A minibinder for a bacterial flavodoxin-like domain

How can a small helical protein grip a surface that is partly oily and partly bare backbone? That was the problem posed by this bacterial flavodoxin-like domain-containing protein. Its site combined hydrophobic side chains, a lysine and a glycine-rich loop, so a partner had to offer both nonpolar bulk and well-placed polar groups. All structures and effects described here were predicted by a model and remain unverified.

The target sequence: MADRILVTYASRTGSTIGVAQAIAATLTEQGMQVDVIPMPDVKELNLYKAVIAGSAIQGGVWLPEAMHFLQKHRAALNQRPFAAFLVCMTLAMGGGKYREHVSTWMQPVRSLVKTRSEGLFAGALDIKKIPSLGDRIKFRLSVIFRIWEEGDHRDWNAIRIWASALPKLLL

The starting binder, 71 residues long: MDEIFEIILEILEILYLMDGKGDKEDVEEIKEEYKEEYEEEAEELNEEEKIKLLFEFVREYMIELLLKVFF

Backbone model:
């Protein structure tokens, strides 16, 4: 029976869903059986040889529901190979200037579950999809002051390259 | 221009703290640093130069809030 892999995610505006799907598509092309499940919908992990979990970033940390997922499943996640990814607009702020800073945002994840690989990816900004009025204002100002542009900053080639290397690290 | 910069920083402080996610003491410290630096660099500049400096200082302040306090 082929190895079954979980790709699980937490997202608020949908950009992280697309990254999770691209990771899963890459692994499926390599012959793996992959489930893509939102973190709140994951029931048990005993079916999975390995887990890949990723979250959007809010306030320099994974989303609360993503951290809750890690805490809830900590023992099971540490009993199998685990890789983590994050998706954030900070990486859209010009090349690799902030990658080292963004990498520090994985530290709370590392404290809960041993990671074999970590993916750091730029996200997408669609201000209309942001539910909080205060956050929509903050992001509109950030665009006015040219911190980043509205739109899709995801580097699909970088995502596929990272994902294609995962079988060697996890299996 | 100094007054406008201070007003913008106060509005951004209020906006970034109104949902309770940021540390007010950290934001205040950063705000005061940027106020002092702007006043020093804006000295002797004409109005057009002050506007350009203002834009750059607001941008850098917002980046620092995003990276060190909130994101």
């Amino acid at each position: 029976m082929a190895d079954r892999i979980l790709v699980t995610y937490a997202s608020r505006t949908g950009s992280t869903i697309g990254v999770a799907q691209a990771i899963a598509a890459t692994l499926t092309e390599q012959g793996m059986q992959v489930d893509v499940i939102p973190m709140p919908d994951v029931k048990e992990l005993n079916l999975y040889k390995a887990v890949i979990a990723g979250s959007a970033i809010q306030g320099g940390v994974w989303l609360p529901e993503a951290m809750h997922f890690l805490q809830k499943h900590r023992a099971a996640l540490n009993q199998r190979p685990f890789a983590a990814f994050l998706v954030c607009m900070t990486l859209a702020m010009g090349g690799g200037k902030y990658r080292e800073h963004v990498s520090t945002w994985m530290q709370p994840v590392r404290s809960l579950v041993k990671t074999r690989s970590e993916g750091l990816f730029a996200g997408a900004l669609d201000i209309k999809k942001i539910p909080s009025l205060g956050d929509r204002i903050k992001f509109r100002l950030s665009v006015i002051f040219r911190i980043w542009e509205e739109g899709d900053h995801r580097d699909w080639n970088a995502i596929r390259i990272w994902a294609s290397a995962l079988p060697k690290l996890l299996l | 221009m100094d007054e406008i910069f201070e007003i913008i920083l106060e509005i951004l402080e209020i906006l970034y703290l109104m949902d309770g996610k940021g540390d007010k003491e950290d934001v205040e410290e950063i705000k005061e640093e940027y106020k002092e630096e702007y006043e020093e660099e804006a000295e002797e500049l004409n109005e057009e130069e002050k506007i350009k400096l203002l834009f750059e200082f607001v941008r850098e302040y917002m980046i620092e809030l995003l990276l060190k306090v909130f994101f």

The binder's third helix lay across target Phe145, Ile147 and Tyr98, while its Asp19 formed a salt bridge with target Lys138. Each variant was made from, and compared with, the best design so far, which I call the template. Substitutions always refer to the binder.

1. We began with Leu66Tyr/Phe71Tyr. Leu66 rested against target Ile147 and Trp148, and Phe71 grazed target Gly59, Gly60, His101 and Trp105. The predicted binding outcome was a wash, so the template stayed. Tyr66 kept only Trp148 while Tyr71 settled against Gly60 and Trp105, perhaps an even trade.

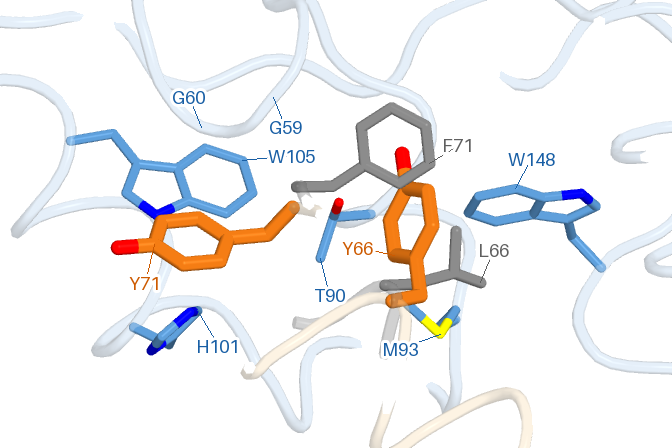
Leu66Tyr/Phe71Tyr near target Gly60, Trp105 and Trp148, with old side chains gray, new ones orange and target residues blue. Throughout, dashed lines are the polar contacts of just the one model drawn; a bond that most other predictions lack is treated as absent in the text.

2. Next came Leu15Met/Lys21Pro/Met62Ile/Phe70Val. Leu15 touched target Ile137 and Lys138, Met62 lay among target Leu141, Ser142, Phe145 and Ile147, and Lys21 and Phe70 skimmed the target's glycine-rich loop. The set seemed to diminish predicted affinity and was dropped. No reliable complex emerged, leaving the cause open.

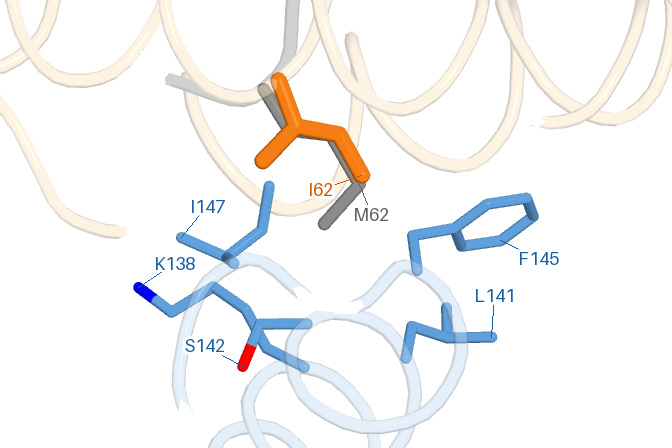
Met62Ile beside target Leu141, Ser142, Phe145 and Ile147.

3. Phe70Gly removed a ring that only brushed target Gln58, Gly59 and Gly60. This binder was expected to bind better, and it became the template. Gly70 made a backbone hydrogen bond to target Gly59, binder Val69 bonded to Gly59 and Gly60, and binder Phe71 to target Met89. Losing the ring probably let the tail approach closely enough to pair backbone with backbone.

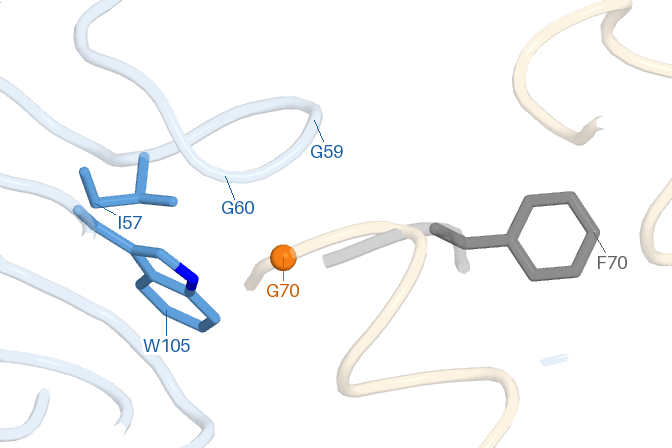
Phe70Gly near target Gly59 and Gly60, with the old binder laid onto the new pose.

4. In Tyr16Phe/Met62Leu, the tyrosine had grazed target Lys138, and the methionine had spanned target Leu141, Ser142, Phe145 and Ile147. Afterwards, computed affinity was about the same, and the template stood. Leu62 kept Phe145 and Ile147, Phe16 still grazed Lys138, and the tail rearranged its bonds. Leucine apparently covered enough of the patch.

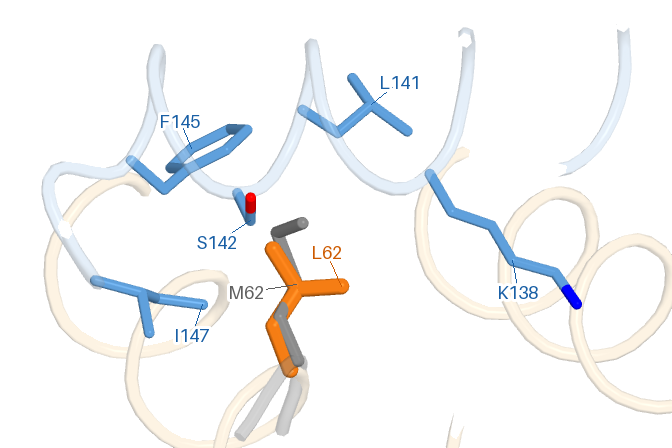
Met62Leu beside target Leu141, Phe145 and Ile147.

5. Met62Val/Leu67Ser changed that same methionine and a leucine lying against target Tyr98 and His101. The predicted outcome was a large loss, and the pair was discarded. The model could not place the binder with confidence. Both substitutions shrank nonpolar side chains, which plausibly loosened the helix's grip.

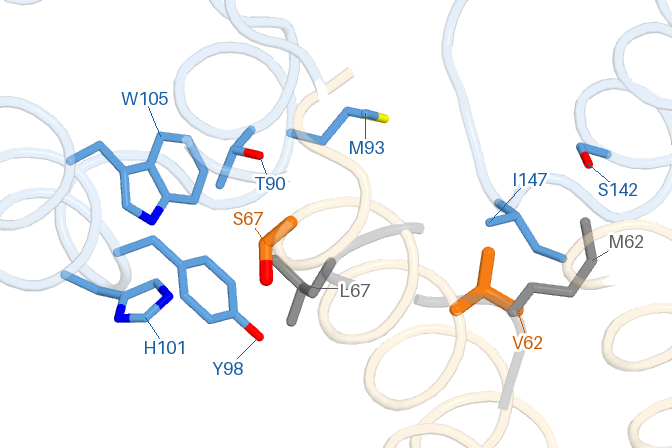
Met62Val/Leu67Ser near target Tyr98, His101, Ser142 and Ile147.

6. Phe55Met/Phe71Leu replaced a ring touching target Phe145, and the terminal ring, which now met target Phe139 while its backbone bonded to target Met89 and Thr90. The pair seemed to diminish predicted affinity sharply and was set aside. With no dependable pose, I could only suspect that one or both aromatic contacts mattered.

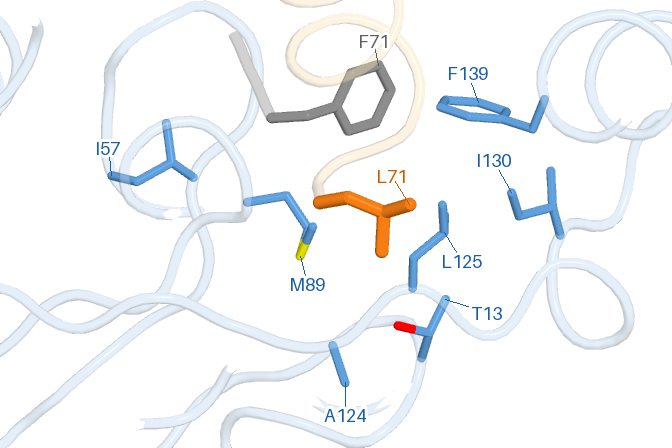
Phe71Leu near target Ile57, Met89 and Phe139.

7. Then came Leu12Arg/Leu15Lys/Leu66Tyr/Phe71Trp. The leucines respectively skimmed target Leu141, touched target Ile137 and Lys138, and touched target Ile147 and Trp148; Phe71 met target Phe139. This variant was expected to bind worse and was not kept. Its placement was uncertain, though new positive charges near Lys138, or an oversized terminal ring, could have been responsible.

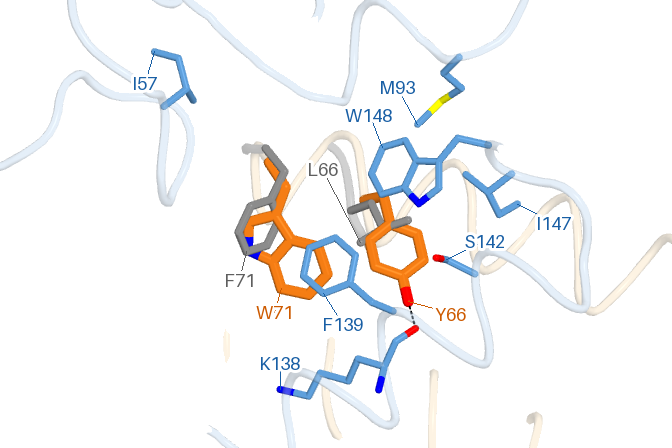
Leu66Tyr/Phe71Trp near target Phe139, Ile147 and Trp148.

8. Met18Leu/Leu67Ser altered a marginal contact with target Gly134 and the leucine facing target Tyr98 and His101. Modelled affinity was lower, so the template remained. Again no trustworthy pose appeared. Serine at 67 was shared with variant 5, hinting that those target rings wanted a nonpolar neighbor.

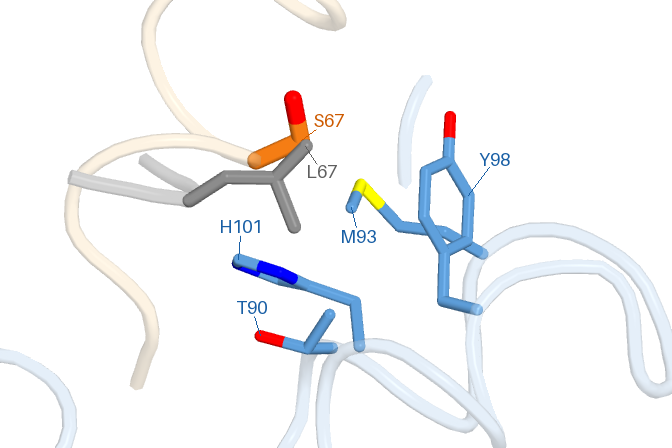
Leu67Ser beside target Tyr98 and His101.

9. Val69Gly/Phe71Tyr addressed the tail, where Val69 bonded through its backbone to target Gly59 and Gly60, and Phe71 lay against target Phe139. The predicted outcome was a gain, and both substitutions were carried forward. Tyr71 kept Phe139 and added hydrogen bonds to target Lys138 and Thr90, while binder Gly70 took over the bond to Gly60. Unlike in variant 1, the tyrosine sat beside Lys138, where its hydroxyl may have helped, as may the extra flexibility.

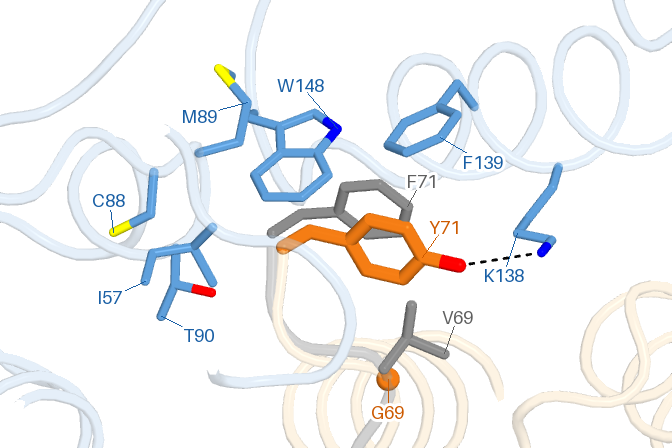
Val69Gly/Phe71Tyr near target Met89, Thr90, Lys138 and Phe139.

10. In Ile11Ala/Tyr16Phe/Val58Thr/Leu67Val, Ile11 had no lasting contact, Tyr16 grazed target Lys138, Val58 touched target Phe145, and Leu67 now touched only target Tyr98. The set seemed to enhance predicted affinity greatly and became the template. Val67 reached Tyr98 and target His101, with a backbone hydrogen bond to the latter, and Thr58 kept Phe145. Phe16 closed against Lys138, as did binder Leu15 and Tyr71. Snugger seating was a likely reason, but no single substitution could be credited.

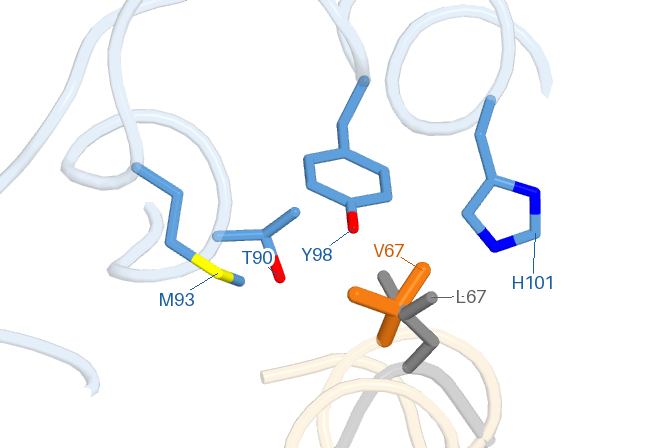
Leu67Val beside target Tyr98 and His101.

11. Glu37Lys/Leu66Phe combined a position away from the interface with the leucine against target Ile147 and Trp148. The binder was expected to bind better, and both were retained. Phe66 kept those partners and added target Lys138, Phe139 and Ser142, while Lys37 made no stable contact. The ring probably filled the hollow more completely, although the charge reversal was never tested alone.

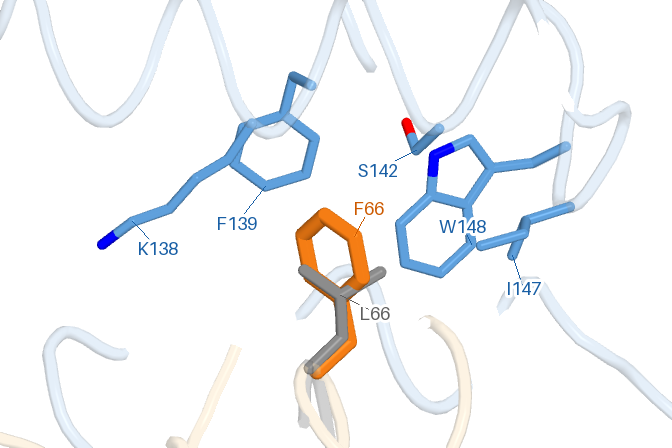
Leu66Phe among target Lys138, Phe139, Ser142, Ile147 and Trp148.

12. Met18Ala/Met62Leu changed a methionine now free of the target and the one spanning target Leu141, Ser142, Phe145 and Ile147. Computed affinity was about the same, and neither was adopted. Leu62 held Leu141 and Phe145, and binder Arg59 bonded to the Phe145 backbone. As in variant 4, leucine seemed an adequate stand-in.

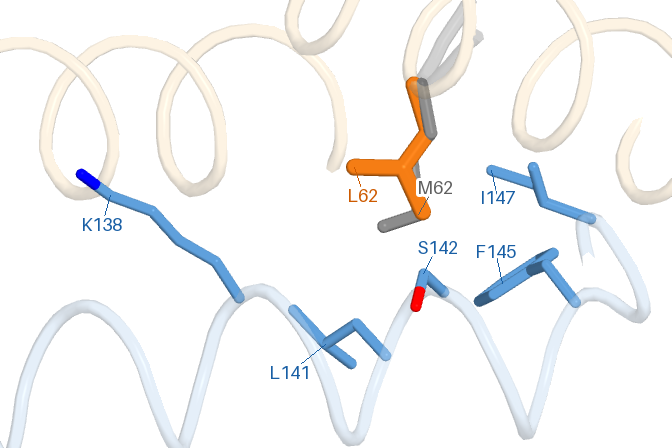
Met62Leu beside target Leu141, Ser142, Phe145 and Ile147.

13. Leu15Trp/Lys21Asn/Val67Ser/Tyr71His altered contacts with, respectively, target Ile137 and Lys138, Gln58 (marginally), Tyr98 and His101, and Met89, Lys138 and Phe139. The predicted outcome was a large loss, and the template stayed. No convincing complex formed. Serine at 67 was again a suspect, but so were the bulky tryptophan and the smaller, more polar terminal ring.

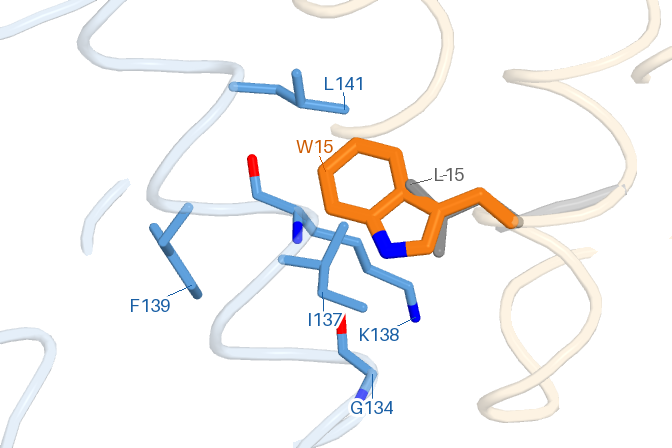
Leu15Trp near target Ile137 and Lys138, with the variant laid onto the earlier design's pose.

14. With Thr58Met/Tyr71Val, the threonine had touched target Phe145, and the tyrosine had met target Phe139 and hydrogen-bonded to target Lys138. The pair seemed to diminish predicted affinity severely and was rejected. Met58 still touched Phe145. Val71 retained Phe139 and backbone bonding and reached target Trp148, but lost Lys138 entirely, a plausible cost of removing the ring and its hydroxyl.

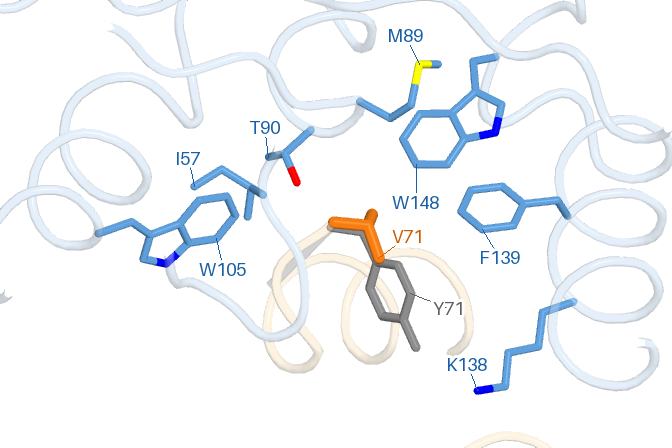
Tyr71Val near target Met89, Lys138, Phe139 and Trp148.

15. Phe16Ala/Ile63Leu replaced the ring against target Lys138 and the isoleucine against target Met93 and Ile147. This variant was expected to bind far worse and was abandoned. Ala16 hardly reached Lys138, and although Leu63 kept its partners, binder Phe66 lost Ile147. Uncovering the lysine's hydrocarbon stem may have hurt, but these modest changes did not fully explain so large a drop.

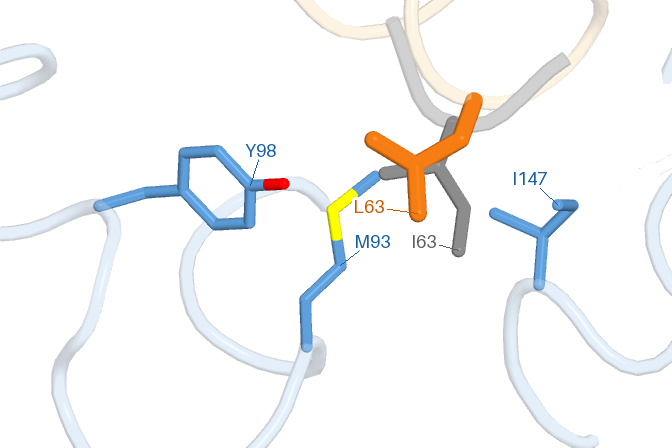
Ile63Leu beside target Met93, Tyr98 and Ile147.

16. Phe57Thr changed a third-helix residue with no persistent target contact. Modelled affinity was essentially the same, and the template was kept. Threonine made no contact either, so this position apparently contributed little to the interface.

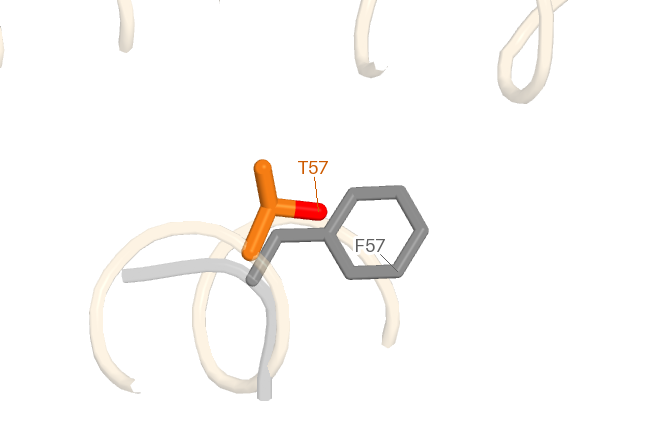
Phe57Thr, with no target residue close enough to be drawn.

17. Leu12Ala/Phe66Val trimmed a leucine skimming target Leu141 and the ring among target Lys138, Phe139, Ser142, Ile147 and Trp148. The predicted outcome was a large loss, and the pair was not carried forward. Val66 reached only Trp148, Ala12 lost touch with the target, and neighboring contacts fell away. Valine was probably too short for the hollow, though alanine may have contributed.

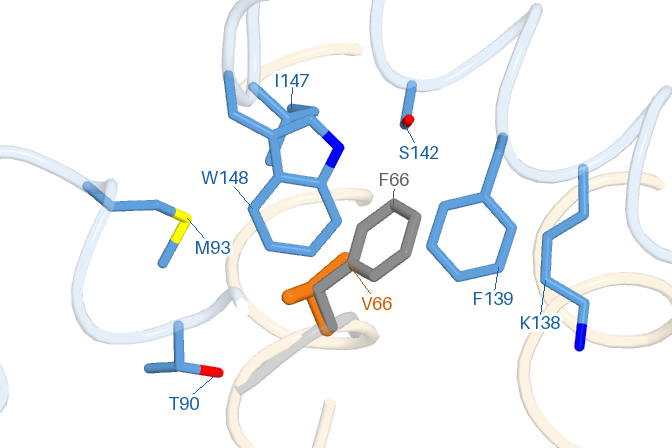
Phe66Val near target Phe139, Ile147 and Trp148.

The best design overall was variant 11, predicted to bind far better than the start through a confidently modelled interface. It carried Ile11Ala/Tyr16Phe/Glu37Lys/Val58Thr/Leu66Phe/Leu67Val/Val69Gly/Phe70Gly/Phe71Tyr.

Its sequence: MDEIFEIILEALEILFLMDGKGDKEDVEEIKEEYKEKYEEEAEELNEEEKIKLLFEFTREYMIELFVKGGY

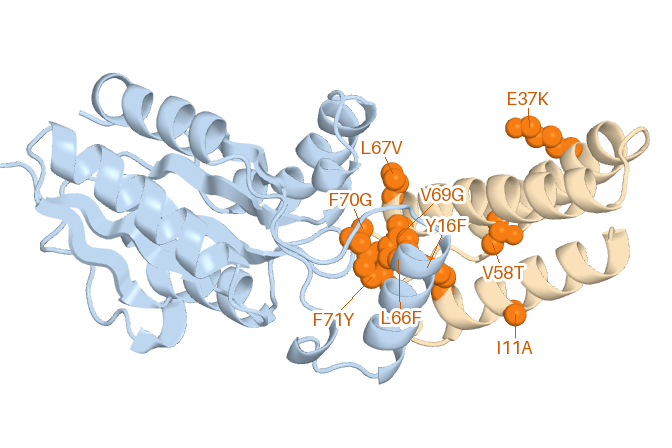
The final complex, with the target pale blue, the binder pale orange and side chains that differ from the start as orange spheres.

So what did this target want? The predictions favored a largely nonpolar helix face on the binder: Phe55 and a compact residue at 58 against target Phe145, methionine or leucine at 62, isoleucine at 63, phenylalanine at 66 beside target Phe139 and Trp148, and valine at 67 against target Tyr98 and His101. They favored a glycine-rich tail, above all Gly70, pairing with the backbone of target Gly59 and Gly60, and ending in Tyr71. That tyrosine joined binder Leu15, Phe16 and Asp19 around target Lys138, offering carbon to its stem and polar partners to its charge.

They disfavored a bulky ring at 70. Less certainly, because the substitutions came in groups, they disfavored serine at 67, valine or isoleucine at 62, shrinking the rings at 16, 55, 66 or 71, and replacing Leu15.